Notebook: redesigning a nanobody against an SRPBCC domain protein

The target is a ligand-binding SRPBCC domain-containing protein from Salipaludibacillus, and the chain used here may be only one domain of it. The binder is a nanobody of 113 residues. Numbering is sequential along each chain and does not follow an antibody scheme.

Target sequence: MFNLTFYYETIIDESLTEVWRFFQSTENLAQMTRLPKIAVLGDSNVYEGAKVHLRLNFLLLNFYWKGTISETVDGVYFIDEGEKLPWPIRSWQHVHTFKALSHNQTQMIDRISVSSFLPSRIMTIGLTMMFSNREKYLHHYFN

Starting nanobody: DVQLVESGGGLVQPGGSLRLSCAASESDYDYFRSAWYRQGPGEQRELVAVIVLDDNKYYADSVKGRFTISRDNAKNMVYLLMSNLRPEDTAVYYCNRGPGGPWGQGTQVTVSS

Backbone model:
Amino acid sequence: MFNLTFYYETIIDESLTEVWRFFQSTENLAQMTRLPKIAVLGDSNVYEGAKVHLRLNFLLLNFYWKGTISETVDGVYFIDEGEKLPWPIRSWQHVHTFKALSHNQTQMIDRISVSSFLPSRIMTIGLTMMFSNREKYLHHYFN
Amino acid sequence: DVQLVESGGGLVQPGGSLRLSCAASESDYDYFRSAWYRQGPGEQRELVAVIVLDDNKYYADSVKGRFTISRDNAKNMVYLLMSNLRPEDTAVYYCNRGPGGPWGQGTQVTVSS
Repeated sequence: MFNLTFYYETIIDESLTEVWRFFQSTENLAQMTRLPKIAVLGDSNVYEGAKVHLRLNFLLLNFYWKGTISETVDGVYFIDEGEKLPWPIRSWQHVHTFKALSHNQTQMIDRISVSSFLPSRIMTIGLTMMFSNREKYLHHYFN
Repeated sequence: DVQLVESGGGLVQPGGSLRLSCAASESDYDYFRSAWYRQGPGEQRELVAVIVLDDNKYYADSVKGRFTISRDNAKNMVYLLMSNLRPEDTAVYYCNRGPGGPWGQGTQVTVSS
């Protein structure tokens, strides 16, 4: 069992209001990820208490992810927590934070606390690739 | 596991002030997001104030302008300065890294004449 705290910063040339609005739908979050392909299997709205149910597709394999949006503070952050996670992941907490740097620039910092049977270095590589691709998507989307 | 210990509560008259403190048991505690919650009699626990990193702060509408959250990373301390207290601020106050817990005993604040 390995524990990892992972951070990723993304600077987006868009207002806090527009960036926050984009992140209030898990459908938008799913679109940012190419591998695994993510399908939202239910309510895609982000609100405190919302259930998140995802299908993750890794080429030949499907995995299922169930979680909850445990807390939302409008324009500041929201937290999603894993309830039923695919092996090898045992626990997951993701804090999504947002801060206006200016009227047209937003800082996002994501903190993921994850426990898994994957060595932390392998998990770090995977998360870095996922967030790097997400960052490229966001820069394209908001330009 | 890291323990969070709240202190500084007490009995105070309306209009008074209190400063709550939150101490972590370990010096390497991650203060990325620090929050104060409160639970009044017969009520659900509610978020009162949050600080993300050093300077991104949020306050519940009921306490805006009266409460100030702050953090001292050198001392591993988070504070809630409460001013102009009202009877409706009476509650047990908790600090926490996240809503899933663990929760400590909290510190009682009672505002009564």

Both the structures and the effects of the mutations below are computed from models and interface scoring; none of it is measured at the bench.

In the starting model, the nanobody lies against a strand-rich face of the target. From CDR1, D30 hydrogen-bonds to target Y7 and pairs with the positive charge of target R111. F32 packs among target Y7, V95, T97, I109 and R111. R33 forms a salt bridge with target E71, hydrogen-bonds to target Y77, and packs on Y77 and I79. Framework Y37 also hydrogen-bonds to E71. From CDR2, V50 packs on Y77, V52 on T97, L53 on I109 and Y58 on V73, while D55 pairs with target K99 and the N56 side chain hydrogen-bonds to the backbone of target F98. From CDR3, P99 packs on target S70, E71 and I79, and R97 sits near R111, a positive charge facing another. This design is the first parent.

1. Mutations N56R (CDR2) and G100K (CDR3), made together. As long as both are included, the binder is predicted to outbind the parent. N56 starts with a side-chain hydrogen bond to the backbone of target F98; R56 keeps that bond and adds packing on target K99. G100 makes only slight contact with target E81, whereas K100 packs on it. F32 also shifts, leaving Y7, T97 and I109 for Y77 and I79, and framework L47 now packs on E71. A likely contribution is the new lysine's positive charge beside acidic E81, but the two mutations are not separated here, so neither can take the credit. The double mutant becomes the parent.

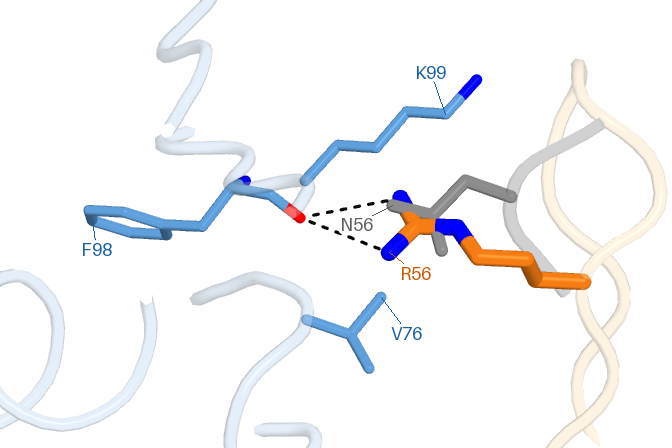
Close-up of N56R, with the old side chain in gray, the new one in orange, and target residues V76, F98 and K99 in blue. These views use one predicted model apiece and draw its polar contacts as dashes; the text follows the consensus of the predictions, so the two can differ.

2. Mutation D30T, in CDR1. Quick pass on D30T: it seems to hurt binding, according to the model. In the parent, D30 forms a salt bridge with target R111. T30 has no steady contact with the target at all. F32 gains packing on R111 and D54 gains packing on K99, yet the prediction still falls. The probable reason is charge: threonine is neutral and cannot replace aspartate as a partner for arginine. The parent stays as it is.

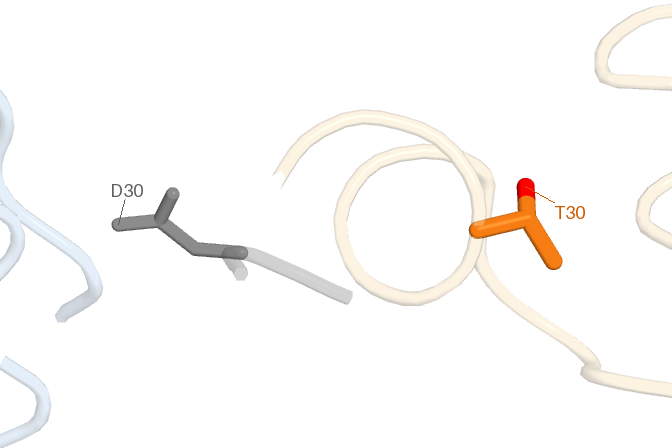
Close-up of D30T, with the old binder laid onto the new pose; no target residue is close enough to be drawn.

3. Mutation R56H, in CDR2. The R56H variant shows much poorer predicted binding. The parent's R56 reaches the backbone of target F98 with a side-chain hydrogen bond and packs on target K99. The model cannot place H56 with confidence, so its new contacts can't be read. Histidine is shorter than arginine and usually carries less positive charge, and it may fail to hold the same spot. The parent is kept.

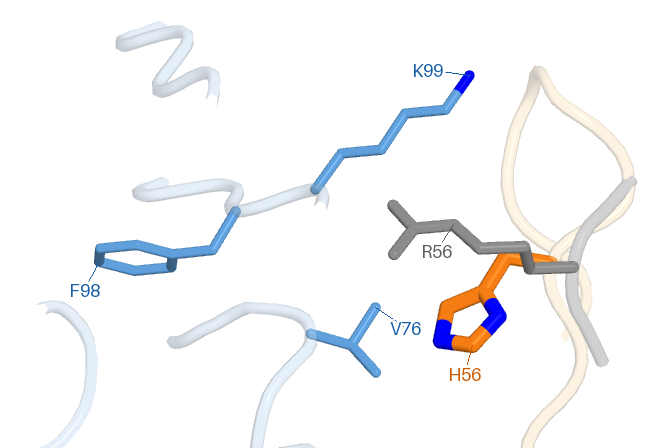
Close-up of R56H, with the variant laid onto the earlier design's pose, near target residues V76, F98 and K99.

4. Mutation Y29K, in CDR1. As long as Y29K is included, the binder is expected to outbind the parent. Neither Y29 nor K29 makes a steady contact with the target, and no other contact is seen to change. The mutation swaps an aromatic ring for a flexible, positively charged chain, but the contacts don't explain why that should help. The gain is recorded as unexplained, and the mutant becomes the parent.

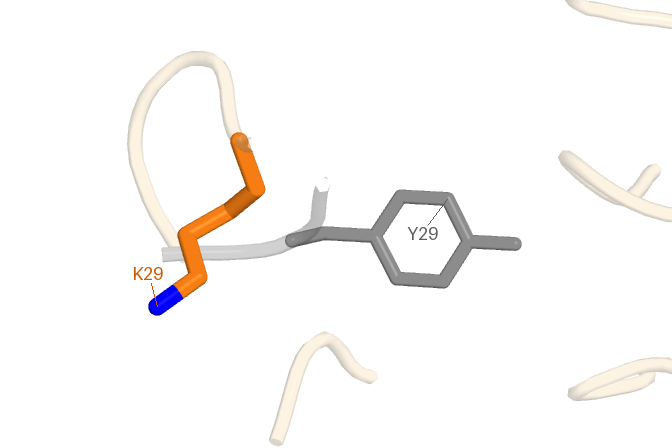
Close-up of Y29K; no target residue is close enough to be drawn.

5. Mutation R33Y, in CDR1. Quick pass on R33Y: it seems to hurt binding badly, by prediction. R33 has a salt bridge with target E71, plus a hydrogen bond to target Y77 and packing against it. Y33 has no reliable position in the model. Tyrosine could in principle still stack or hydrogen-bond, but it has no positive charge to offer E71, and that is the likeliest cost. The parent is unchanged.

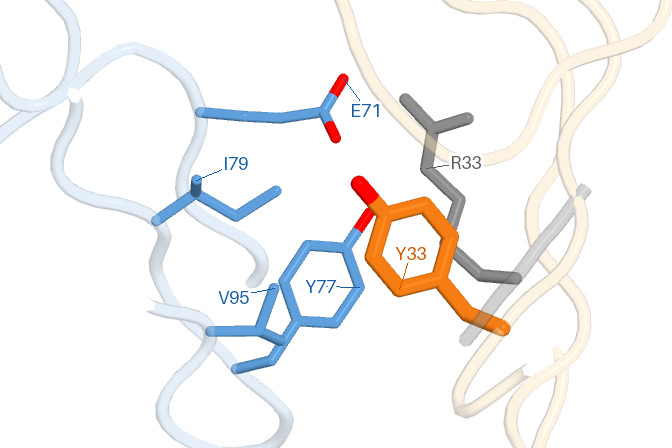
Close-up of R33Y, near target residues E71, Y77, I79 and V95.

6. Mutations Y31F and F32Y, neighbors in CDR1, made together. The Y31F, F32Y variant shows far poorer predicted binding. Y31 only grazes target R111, and F31 has no steady contact. F32 packs on target Y77, I79 and V95; Y32 keeps all three and adds R111. What disappears is next door: D30 loses its hydrogen bond to target T5 and its salt bridge with R111. One plausible reading is that a polar hydroxyl at position 32 disturbs this corner, but with two mutations at once the blame can't yet be assigned. The parent holds.

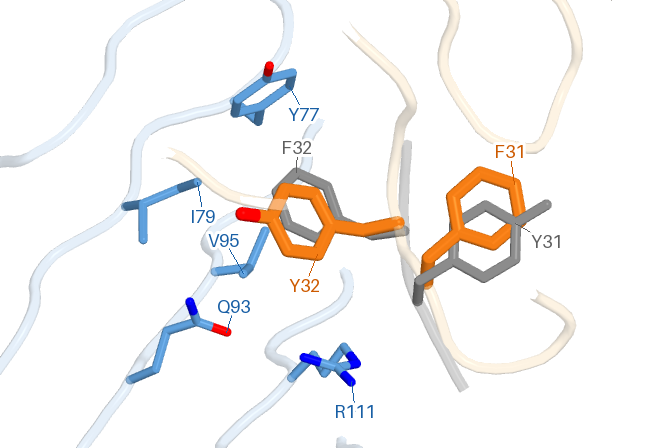
Close-up of F32Y and Y31F, near target residues Y77, I79, Q93, V95 and R111.

7. Mutation Y58F, in CDR2. As long as Y58F is included, the binder is predicted to track the parent closely. Y58 packs on target V73 and V76, and F58 packs on the same two valines. The mutation removes only a hydroxyl, which seems to contribute little here; the aromatic ring is what meets the valines. With no gain to carry forward, the parent keeps Y58.

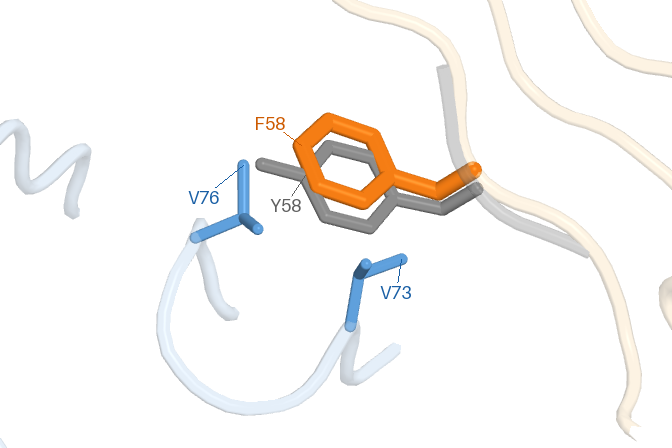
Close-up of Y58F, near target residues V73 and V76.

8. Mutation F32G, in CDR1. Quick pass on F32G: it seems to hurt binding severely, as modelled. F32 packs on target Y77, I79 and V95. Glycine has no side chain to fill that space, and G32 itself is not placed with confidence. Losing the apolar bulk is the simplest explanation. The parent stays.

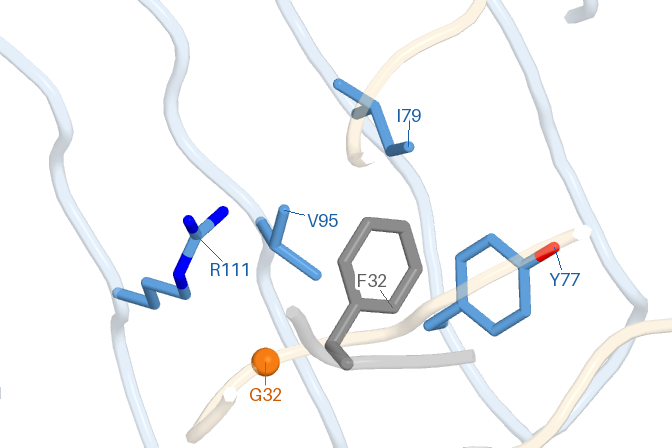
Close-up of F32G, near target residues Y77, I79, V95 and R111.

9. Mutation V52L, in CDR2. The V52L variant shows better predicted binding. V52 packs on target Y77, and so does L52. The one recorded loss is a salt bridge between D54 and target K99, which evidently does not outweigh the gain. Leucine is a little larger than valine and equally apolar, so it may cover more of the tyrosine. The mutant becomes the parent.

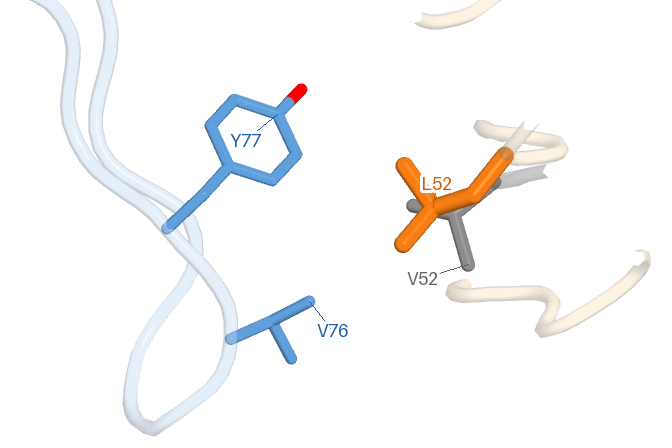
Close-up of V52L, near target residues V76 and Y77.

10. Mutation F32D, in CDR1. As long as F32D is included, the binder is predicted to underperform the parent by a wide margin. F32 packs on target Y77, I79 and V95. D32 keeps only V95, though it gains a salt bridge with target R111. Meanwhile D30 loses its hydrogen bond to T5 and the one its backbone makes to R111. The new charge pair does not make up for the change, probably because a small charged group is a poor substitute for an aromatic ring on an apolar patch. The parent is kept.

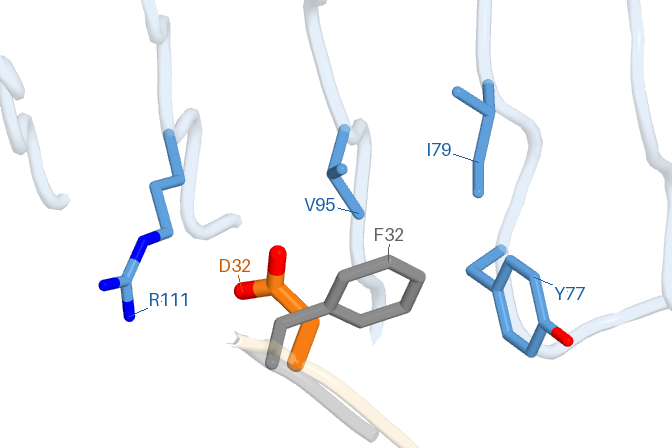
Close-up of F32D, near target residues Y77, I79, V95 and R111.

11. Mutations D54A (CDR2) and P99E (CDR3), made together. Quick pass on D54A with P99E: the pair seems to hurt binding badly, by prediction. D54 makes only marginal contact with target K99, while P99 packs on target S70, E71 and I79. Neither A54 nor E99 is confidently placed. Glutamate would bring a negative charge toward acidic E71, a likely source of repulsion, but this mutant alone can't separate the two changes. The parent stays.

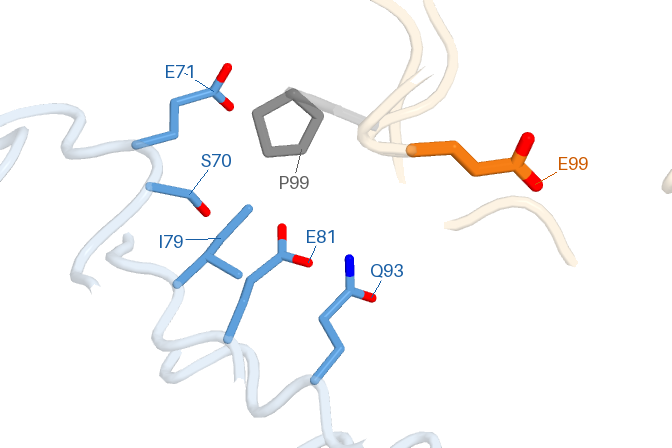
Close-up of P99E, with the variant laid onto the earlier design's pose, near target residues S70, E71, I79, E81 and Q93.

12. Mutation P99A, in CDR3. The P99A variant shows essentially unchanged predicted binding. P99 packs on target S70, E71 and I79; A99 leaves them and has only a light touch on E81 and Q93. Elsewhere, R33 gains a hydrogen bond to Y77 and D54 a salt bridge with K99, which may offset the loss. Proline's own packing therefore seems replaceable, at least by something small and uncharged. The parent keeps P99.

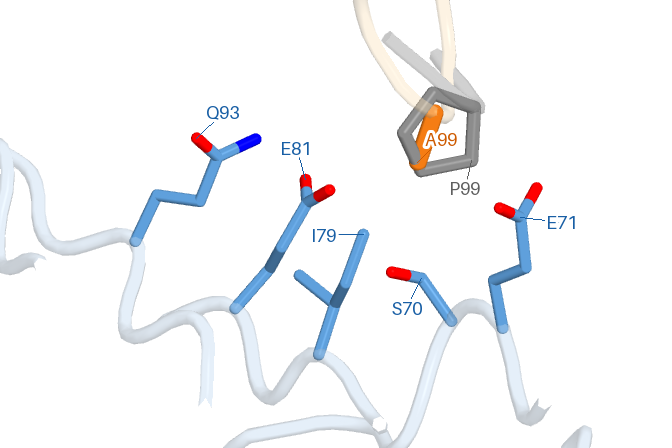
Close-up of P99A, near target residues S70, E71, I79, E81 and Q93.

13. Mutation Y31F, in CDR1. As long as Y31F is included, the binder is expected to track the parent closely. Y31 and F31 both just graze target R111, and D54 gains a salt bridge with K99 without any visible benefit. The hydroxyl of Y31 appears to matter little. This also bears on the earlier double mutant: its large loss most likely comes from F32Y, though that test used a parent with V52 rather than L52. The parent is unchanged.

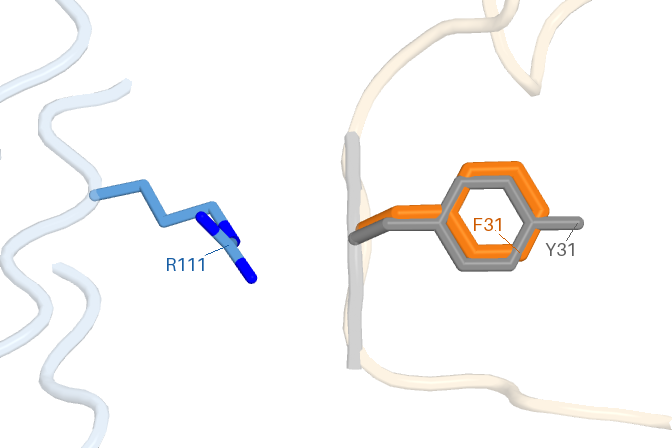
Close-up of Y31F, near target residue R111.

14. Mutation K100R, in CDR3. Quick pass on K100R: it seems binding-neutral in the model. K100 packs on target E81. R100 does too, and adds salt bridges with E81 and E83, while D54 again pairs with K99. Those extra contacts bring no predicted gain. Both side chains are long and positive, which may be all this acidic spot asks for. The parent keeps K100.

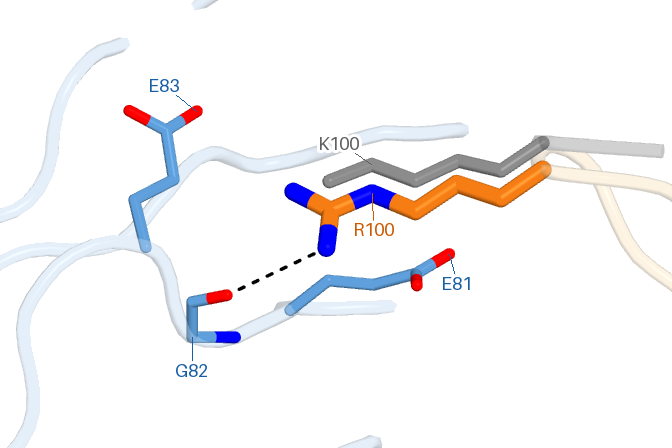
Close-up of K100R, near target residues E81, G82 and E83.

15. Mutation R56Y, in CDR2. The R56Y variant shows far poorer predicted binding. R56 hydrogen-bonds through its side chain to the backbone of target F98 and packs on K99, despite the like charge there. Y56 gives up both and packs on target V76 instead. F32 gains R111 and R33 gains a hydrogen bond to Y77, but D30 loses its bonds to T5 and R111, and L47 leaves E71. Tyrosine's ring probably can't stand in for arginine's long polar chain here. The parent stays.

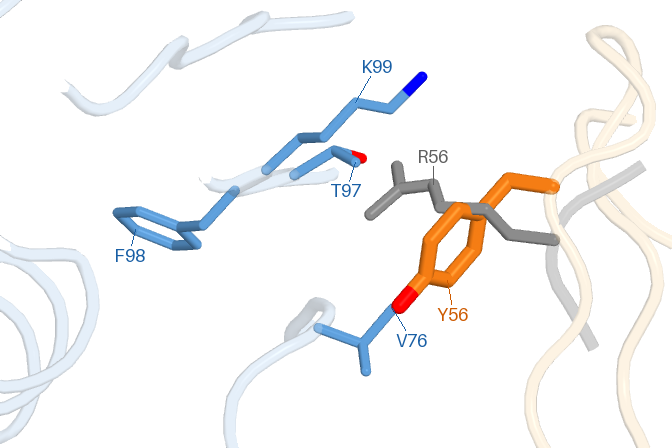
Close-up of R56Y, near target residues V76, T97, F98 and K99.

The last parent standing is therefore the best design: the starting nanobody with Y29K, V52L, N56R and G100K. It is predicted to bind far better than the start, and its modelled interface is held with moderate confidence.

Final nanobody: DVQLVESGGGLVQPGGSLRLSCAASESDKDYFRSAWYRQGPGEQRELVAVILLDDRKYYADSVKGRFTISRDNAKNMVYLLMSNLRPEDTAVYYCNRGPKGPWGQGTQVTVSS

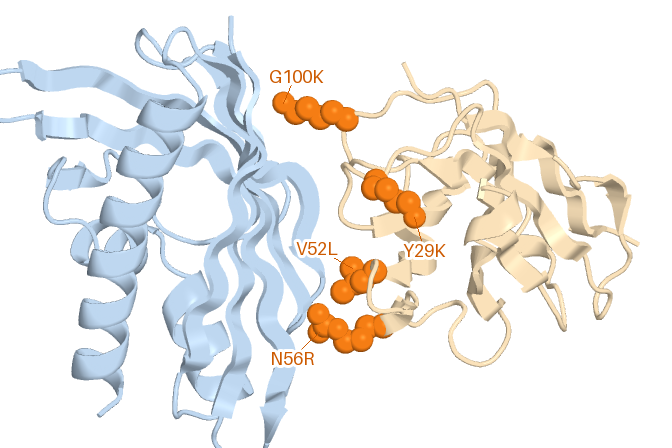
The whole final complex, with the target in pale blue, the binder in pale orange, and the side chains that differ from the start as orange spheres.

What this target wants from a binder, as far as the predictions go, is an apolar center with well-matched charges around it. Position 32 favors phenylalanine against Y77, I79 and V95; glycine and aspartate each fare much worse, and tyrosine probably does too. Position 52 favors leucine over valine on Y77, and position 58 needs an aromatic ring on V73, with or without its hydroxyl. Around that center, the predictions favor an acid at 30 facing R111 and an arginine at 33 facing E71. Position 56 favors arginine, which reaches the F98 backbone; histidine and tyrosine both fail badly in the model. A long positive side chain at 100 suits E81, with lysine and arginine equivalent, although the gain from adding it was only seen together with N56R. Position 99 accepts proline or alanine, and glutamate there is best avoided, with the caveat that it was only tried alongside D54A. Lysine at 29 is favored for reasons the contacts don't show. A new salt bridge is no guarantee of a gain, as F32D and K100R both illustrate.